Client: What chemical problem does this site on TrbM, from Acinetobacter, pose for an antibody?

Consultant: It mixes very different surfaces. Helices present hydrophobic side chains beside charged ones, while glycines and a neighbouring loop leave polar backbone within reach. A binder has to cover the oily parts without burying polar groups that lack a partner. Every structure and outcome discussed here is a computed prediction, not a measurement.

Client: These are the starting sequences.

Target: MNKIFLTCLVVVCSSISNAKVETVKLEDCKDNADLLGYVTSIQGICGLHVDQQSKLMQYINQTNRKCIATYGEKSMANATKMGIFSVKAEMDDVGRNSTCARALQDYSEFFDFKR

Antibody Fv: VH: DVQLQESGPSLVKPSQTLSLTCSVTGDSVSNQYWSWIRKFPGNRLEYMGYVYTDTIIYYNPSLKSRISITRDTSKNQYYLDLNSVTTEDTATYYCANVDLDYWGQGTLVTVSA VL: DIVLTQSPATLSVTPGNSVSLSCRASQSIVLFLHWYQQKSHESPRLLIKFNFLLESGIPSRFSGSGSGTDFTLSINSVETEDFGMYFCQQTFLEPLTFGGGTKLEIK

Modelled complex:
């Protein structure tokens, strides 16, 4: 009786552990999706262009595809919405010029920096 | 409150160059990416390209080497030149910023012999 | 190129009823889809950015839903000023592309 019960618990625990070992961290996926939403949203507000063919953007988009495969498209889209909304919230709080200046200071590698 | 205004000819003959001007008010032309879009008869829209600086420029591959988009910061204007036009280039031409939330009124250009 | 397919091509509706307009992308564009209205003899007017951000001055009866490849513009209780063309547009990959449009007309 107890041996059959213990065997089932061990098998279940092993399956759970194996699944956890192969997954990418959800928080890293959410951070990547959020960043994607942020930088693409800055393009529209500040009149800057995000080069989707850059190595940096290819890496971010590839990571987002892997994260979608692991955690689902809806979960990653919700994280991307948070990035988009964070730009809108900053715009509403401090205005376009301050939002765009901070974006260029902190995220210049995504955009053509003013030269 | 950015405002855009297209100007140029309404009639161009085949094989000529179509040249349009967009005048920008309410922002400096040096501060944004600026686009040209056209709408064909039958409601098909085509994104033609953008300009940001004299060297940061994008052209839709469908237009290849026929298109040139340039700017003049002293006049606060940017321009479209489309070479070797045919009747298939008949369309309403719009200037707009790159995220397409500011549009000009549009100008119909007819290419006809 | 990313192809955007809008359906139906024409949608007839009696004012006061609600409608849904479809835009389907040939590959995932995440949320980088925008909706425009164009009335006769006017320039396109941006309605919704990223399929969820309603532009300033656009009535709350307009909303977007979906992500990835399947997107919907909904108009709750259509008003007479809503008739015209509706276009979707993607900004995920160059070249930037538009859908073929849906004409919303009075039934």
């Amino acid at each position: 009786m107890n041996k059959i019960f213990l065997t089932c618990l061990v098998v279940v625990c092993s399956s759970i552990s194996n699944a956890k070992v192969e997954t990418v961290k959800l928080e890293d996926c959410k951070d990547n999706a959020d960043l994607l939403g942020y930088v693409t949203s800055i393009q529209g507000i500040c009149g800057l262009h995000v080069d989707q063919q850059s190595k940096l953007m290819q890496y971010i988009n590839q990571t987002n595809r892997k994260c979608i495969a692991t955690y689902g498209e809806k979960s990653m889209a919700n994280a991307t919405k948070m990035g988009i909304f964070s730009v809108k919230a900053e715009m509403d709080d401090v205005g376009r010029n301050s939002t765009c200046a901070r974006a260029l200071q902190d995220y210049s590698e995504f955009f053509d920096f003013k030269r | 409150d950015v405002q855009l205004q297209e100007s140029g000819p309404s009639l161009v003959k085949p094989s000529q160059t179509l040249s349009l001007t967009c005048s920008v008010t309410g922002d400096s032309v040096s501060n944004q990416y600026w686009s040209w879009i056209r709408k064909f008869p039958g409601n098909r829209l085509e994104y033609m390209g953008y300009v940001y600086t004299d060297t940061i420029i994008y052209y839709n591959p469908s237009l290849k080497s026929r298109i040139s988009i340039t700017r003049d910061t002293s006049k606060n204007q940017y321009y479209l030149d489309l070479n070797s036009v045919t009747t298939e280039d008949t369309a309403t031409y719009y200037c707009a910023n790159v995220d397409l939330d500011y549009w000009g009124q549009g100008t119909l250009v007819t290419v006809s012999a | 190129d990313i192809v955007l397919t809008q359906s139906p091509a024409t949608l007839s509706v009696t004012p006061g009823n609600s409608v849904s307009l479809s835009c389907r992308a040939s590959q995932s564009i995440v949320l980088f889809l925008h909706w425009y209205q164009q009335k006769s003899h006017e320039s396109p007017r941006l309605l919704i950015k990223f399929n969820f951000l309603l532009e300033s001055g656009i009535p709350s009866r307009f909303s977007g839903s979906g992500s990835g490849t399947d997107f919907t513009l909904s108009i709750n209780s259509v008003e007479t000023e809503d008739f015209g063309m509706y276009f979707c547009q993607q900004t995920f990959l160059e070249p930037l592309t538009f859908g073929g449009g849906t004409k919303l007309e009075i039934k």

How does the antibody sit at first?

Consultant: I use H: and L: for its heavy and light chains, each numbered sequentially; residues without a prefix are the target's. H:Y33 and H:Y50 meet the loop from G47 to H49, while L:L31, L:F32, L:F50 and L:F52 lie against the helices. Each step is compared with the working design, the best one so far.

Client: What does L:F52M do?

Consultant: Computed binding goes down sharply. The phenylalanine, in CDR-L2, rests against K81 and I84, and the methionine variant has no reliable pose. A flexible chain may be a poor replacement for a flat ring there. The starting design stays.

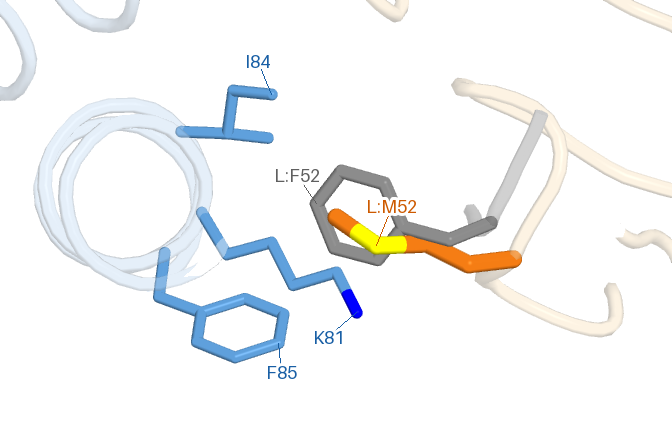
L:F52M near target K81, I84 and F85, with the old side chain gray, the new one orange and target residues blue. Only one of the repeated predictions is pictured each time, with dashes for its possible hydrogen bonds; the description keeps to bonds found in a majority of the models.

Client: How about H:I56V+L:L31F?

Consultant: The pair ranks far lower and is dropped. H:I56 in CDR-H2 only grazes D112 and R115, whereas L:L31 in CDR-L1 sits against A77, T80 and K81. A phenyl ring could crowd that helix, but no dependable pose emerges, and either substitution could be responsible.

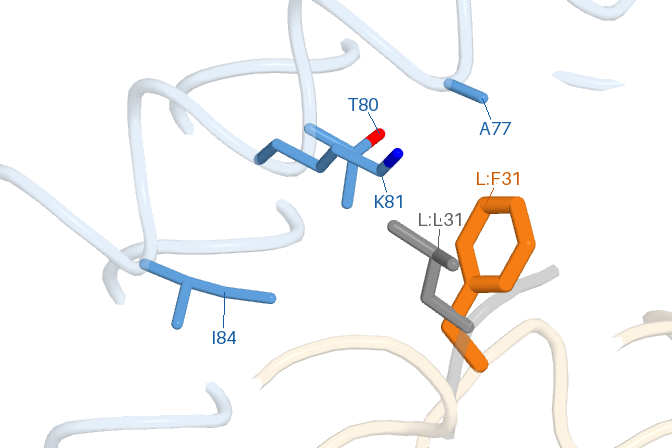
L:L31F with target A77, T80, K81 and I84.

Client: And H:N31R?

Consultant: Predicted binding is improved, so this becomes the working design. The CDR-H1 asparagine brushes C46, the arginine brushes N97 instead, and L:F32 loses its packing against L36. These contacts do not explain the gain.

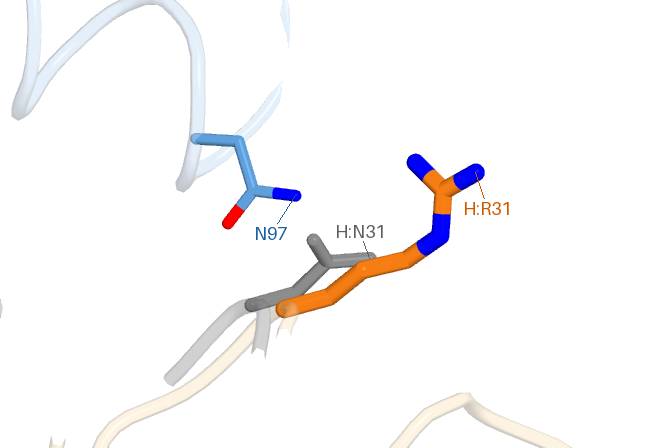
H:N31R beside target N97.

Client: What happens with L:T91N+L:F92L?

Consultant: That is a predicted loss, and neither is kept. In CDR-L3, position 91 stays in light contact with T40 and Q43. The leucine at 92 still skims Q52 and N61 but misses L36, T40 and Q43, which the phenylalanine grazes. The pose shifts: H:Y33 trades C46 for L48, H49 and the D112 backbone, and H:Y50 loses its hydrogen bond to the G47 backbone. The two effects cannot be separated.

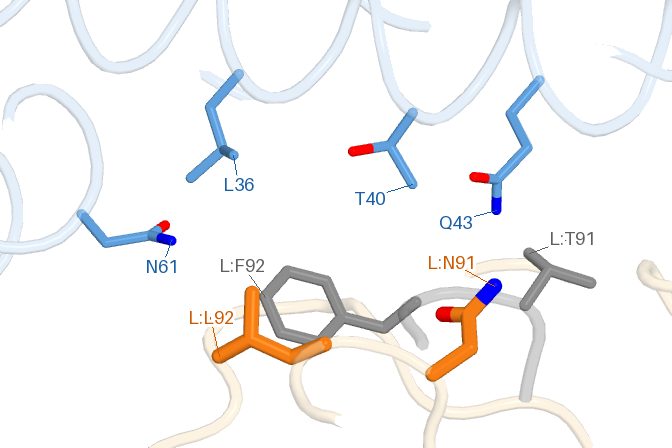
L:T91N+L:F92L with target L36, T40, Q43 and N61.

Client: What about H:Q32W+L:F50V?

Consultant: It is expected to hurt badly and is discarded. H:Q32 in CDR-H1 leans on R96, and L:F50 in CDR-L2 covers S41 and I84. Tryptophan may be too bulky, or valine too short to replace the ring; without a trustworthy pose, the cause stays open.

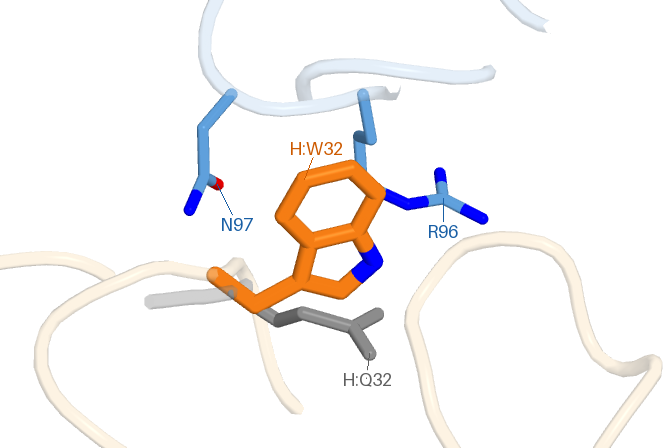
H:Q32W, laid onto the earlier pose, near target R96 and N97.

Client: How does H:V98S+L:F92N fare?

Consultant: It ranks higher, and both carry forward. The CDR-H3 valine only grazes G44, I45 and R96, while serine hydrogen-bonds to the G44 backbone. L:N92 makes no lasting contact. The pose shifts, bringing H:Q32 onto G47 and H:Y33 onto Q43 and L48, at the cost of the H:Y33 contacts with C46 and the H:Y50 bond to G47. A small hydroxyl plausibly suits the backbone that glycine leaves exposed, though the credit belongs to the pair.

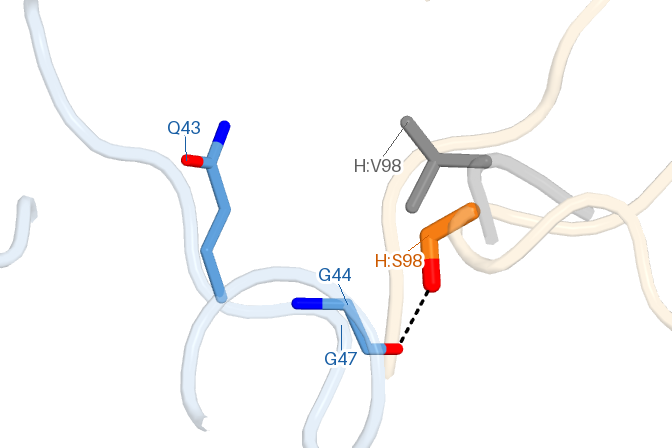
H:V98S with target Q43, G44 and G47.

Client: And H:Q32R?

Consultant: Computed binding goes up, and the arginine joins the working design. Like the glutamine it lies against G47, but it adds a hydrogen bond to the C46 backbone. H:Y33 leaves Q43 and gains a backbone-to-backbone bond with G47, while H:Y52 settles on L48 and H:D99 on I45. This closer fit apparently outweighs having a positive charge near R96.

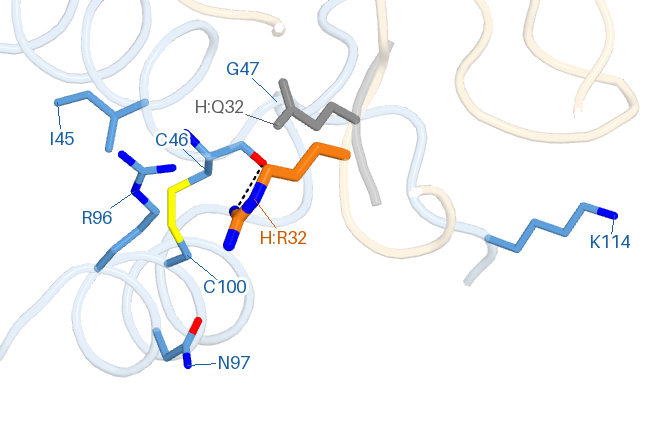
H:Q32R with target I45, C46, G47 and R96.

Client: What does H:Y33W give?

Consultant: Predicted binding is reduced, so tyrosine stays. This CDR-H1 residue covers G47 and L48 and bonds through its backbone to G47. Tryptophan gives all that up and rests on Q43. Its wider, rigid ring probably cannot sit as close to the loop.

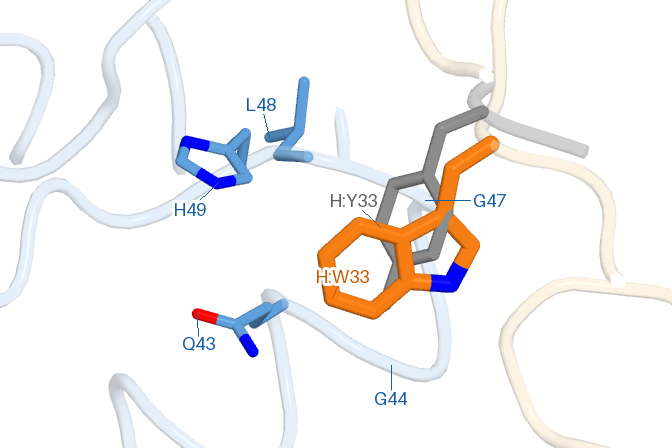
H:Y33W with target Q43, G47, L48 and H49.

Client: Suppose we take H:D99P+L:V30L?

Consultant: The result is a large predicted loss, and the pair is set aside. H:D99 in CDR-H3 packs against G44 and I45, with a backbone hydrogen bond to G44. Proline, which has no backbone NH to donate, keeps no stable contact. In CDR-L1, L:V30 rests on T80, while the leucine only skims L36, N64 and I68. H:Y33 gains bonds to the L48 and H49 backbone, but H:R32 lets go of C46 and H:Y50 stops packing on H49. Proline is a plausible culprit, though this step alone cannot show it.

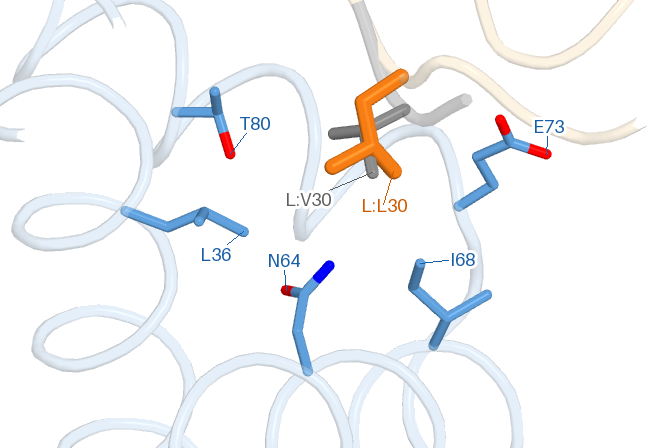
L:V30L with target L36, N64, I68 and T80.

Client: What about H:Y33R?

Consultant: Predicted binding is essentially unchanged, and the working design keeps tyrosine. Arginine preserves the packing on G47 and L48 and the backbone bond with G47, and adds packing on Q43 and hydrogen bonds to the Q43 and L48 backbone. The additions bring no net gain, perhaps because ordering a flexible, charged chain has a cost. Alongside tryptophan, this suggests that holding the loop matters more than being aromatic.

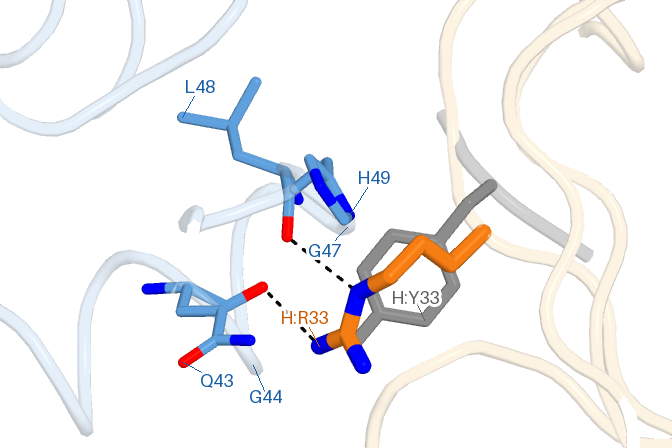
H:Y33R with target Q43, G47, L48 and H49.

Client: And H:S98H+L:K49V?

Consultant: They rank much lower and are not retained. Histidine keeps the serine's bond to the G44 backbone and presses against G44 and G47, but H:Y33 loses its backbone bond with G47 and H:D99 comes off I45. In the framework, valine drops the faint contact of L:K49 with I45. The histidine ring may wedge neighbours away, although the valine could also contribute.

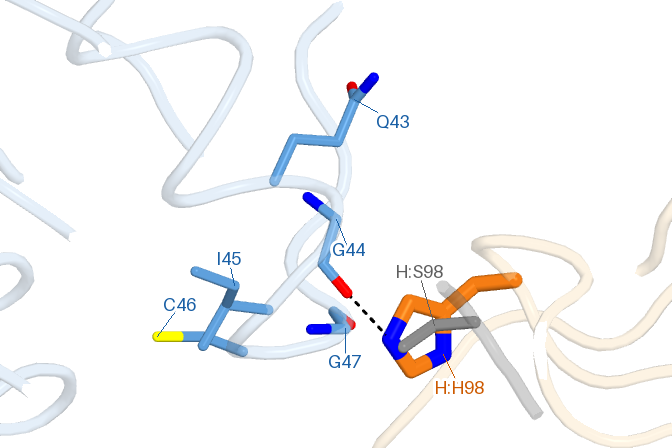
H:S98H with target Q43, G44, I45 and G47.

Client: How does L:F52S come out?

Consultant: Computed binding goes down, so phenylalanine remains. Serine merely brushes K81 and F85 where the ring covers K81 and I84, and new packing of L:L53 on F85 does not make up for it. Both replacements tried here suggest that the ring suits isoleucine and the hydrocarbon stem of lysine. The contacts do not say why methionine fares worse than serine.

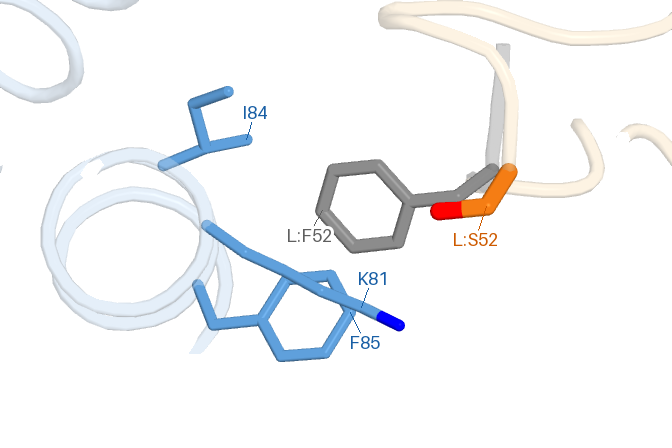
L:F52S with target K81, I84 and F85.

Client: What does H:S98K do?

Consultant: Predicted binding is greatly reduced, and serine stays. Lysine loses the G44 hydrogen bond and only grazes Q43. H:R32 releases C46, H:Y33 releases the G47 backbone and engages H49, and H:Y52 leaves L48. Since this substitution comes alone, it is good evidence that a long, charged side chain fits poorly here.

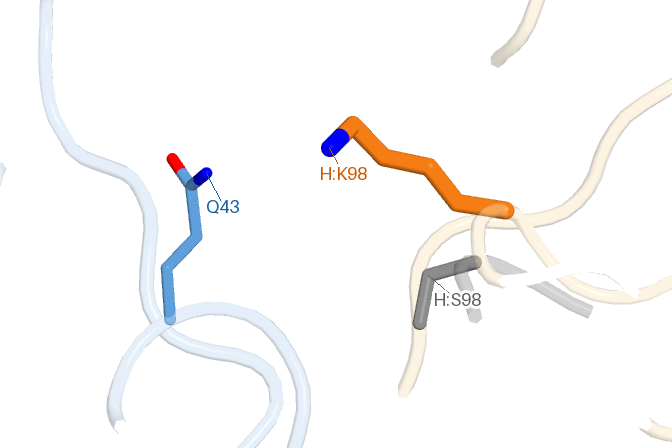
H:S98K beside target Q43.

Client: And L:V30L by itself?

Consultant: It brings a predicted gain and enters the working design. Where valine touches T80, the longer leucine reaches a hydrophobic patch formed by I68, M76 and A77, which likely accounts for the benefit. L:L31 loses its packing on T80, while H:D27 gains a salt bridge with R96. This also points to proline as the main problem in H:D99P+L:V30L.

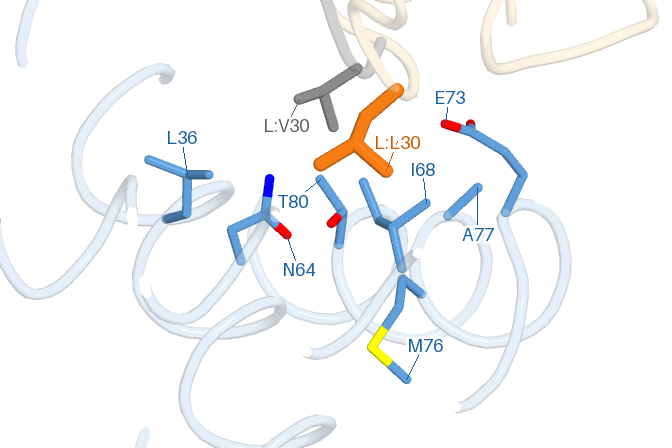
L:V30L with target I68, M76, A77 and T80.

Client: What about H:I57T+L:L93P?

Consultant: The pair is expected to help, and both are adopted. Neither position, in CDR-H2 and CDR-L3 respectively, has a stable target contact before or after. L:N92 gains a hydrogen bond to T40, while packing of H:Y50 on H49 and L:L53 on I84 lapses. Proline might stiffen CDR-L3 and position its neighbour, but neither substitution is tested alone.

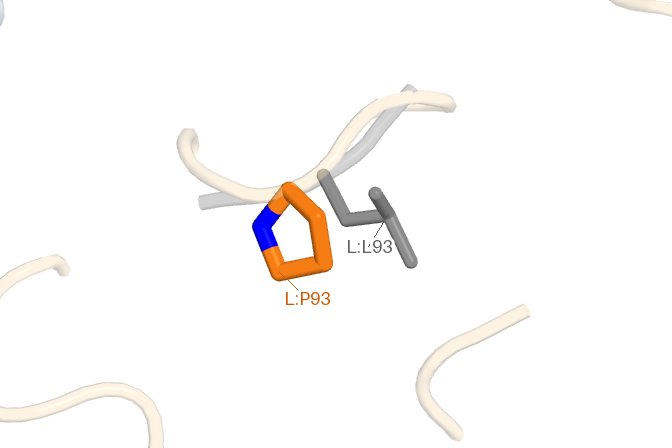
L:L93P, with no target residue close enough to draw.

Client: And H:D27W+H:T55Q?

Consultant: That ranks lower and is left out. Tryptophan packs against R96 but forfeits the salt bridge made by the CDR-H1 aspartate. Position 55 in CDR-H2 stays clear of the target either way. H:R32 is no longer close to R96 and H:Y50 regains packing on H49, but L:N92 loses T40. The missing charge pair is a likely, though unisolated, cause.

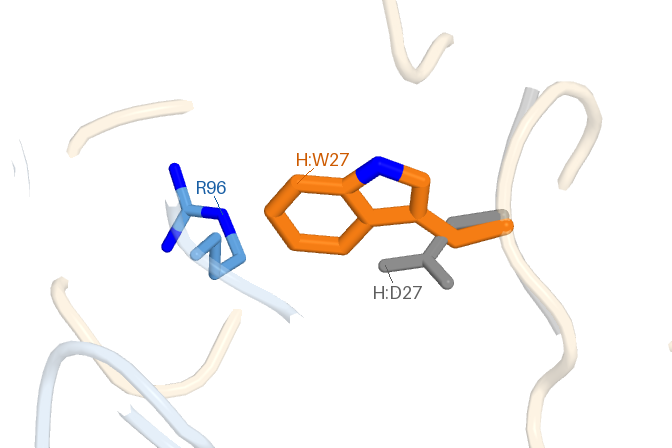
H:D27W beside target R96.

Client: How does H:R32K+H:S98R fare?

Consultant: Computed binding falls steeply, so the working design stands. Lysine still lies on G47 but lacks the arginine's bond to C46. Arginine at 98 rests on Q43 and loses the serine's bond to G44. The H:D27 salt bridge and the H:Y50 bond to H49 also go, and H:Y33 moves from Q43 to H49. This fits the earlier trouble with large residues at 98, though both substitutions may contribute.

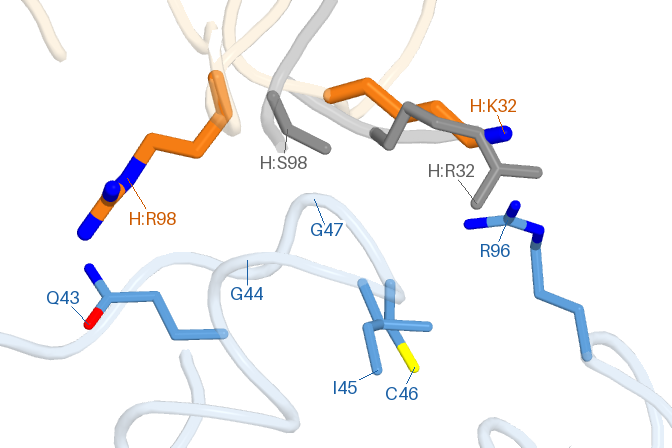
H:R32K+H:S98R with target Q43, G44, C46, G47 and R96.

Client: Which design comes out best overall?

Consultant: The one carrying H:N31R+H:Q32R+H:I57T+H:V98S+L:V30L+L:F92N+L:L93P. It ranks far higher than the start, and its interface is predicted with confidence.

Final design: VH: DVQLQESGPSLVKPSQTLSLTCSVTGDSVSRRYWSWIRKFPGNRLEYMGYVYTDTITYYNPSLKSRISITRDTSKNQYYLDLNSVTTEDTATYYCANSDLDYWGQGTLVTVSA VL: DIVLTQSPATLSVTPGNSVSLSCRASQSILLFLHWYQQKSHESPRLLIKFNFLLESGIPSRFSGSGSGTDFTLSINSVETEDFGMYFCQQTNPEPLTFGGGTKLEIK

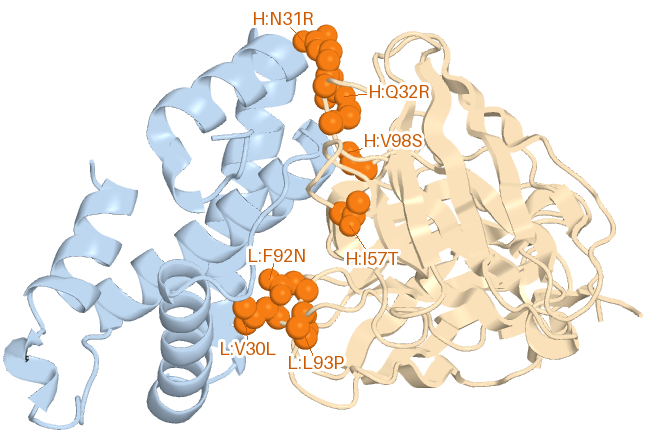
The whole final complex, target pale blue and binder pale orange, with side chains that differ from the start as orange spheres.

Client: So what does this target want from a binder?

Consultant: The predictions favor a heavy chain that hydrogen-bonds to the backbone from G44 to G47. That means a small polar residue like H:S98 and the backbone of H:D99 at G44, H:R32 reaching C46, and tyrosine or arginine at H:33 lying close against G47 and L48. Around these, H:Y50 bonds to H49, H:Y52 and H:I56 cover H49 and D112, and acidic H:D27 pairs with R96.

On the light chain, they favor hydrophobic cover for the helices: leucine at L:30 for I68, M76 and A77, and an aromatic ring at L:52 for K81 and I84. L:L31, L:F32 and L:F50 extend that cover, though none is tested alone. At the edges, L:N92 bonds to T40, and L:S28 and the backbone of L:G68 bond to E73.

They argue against large side chains at H:98, tryptophan at H:33, methionine or serine at L:52 and, by inference, proline at H:99. Added contacts are not expected to pay when they displace the backbone hydrogen bonds around G44 and G47.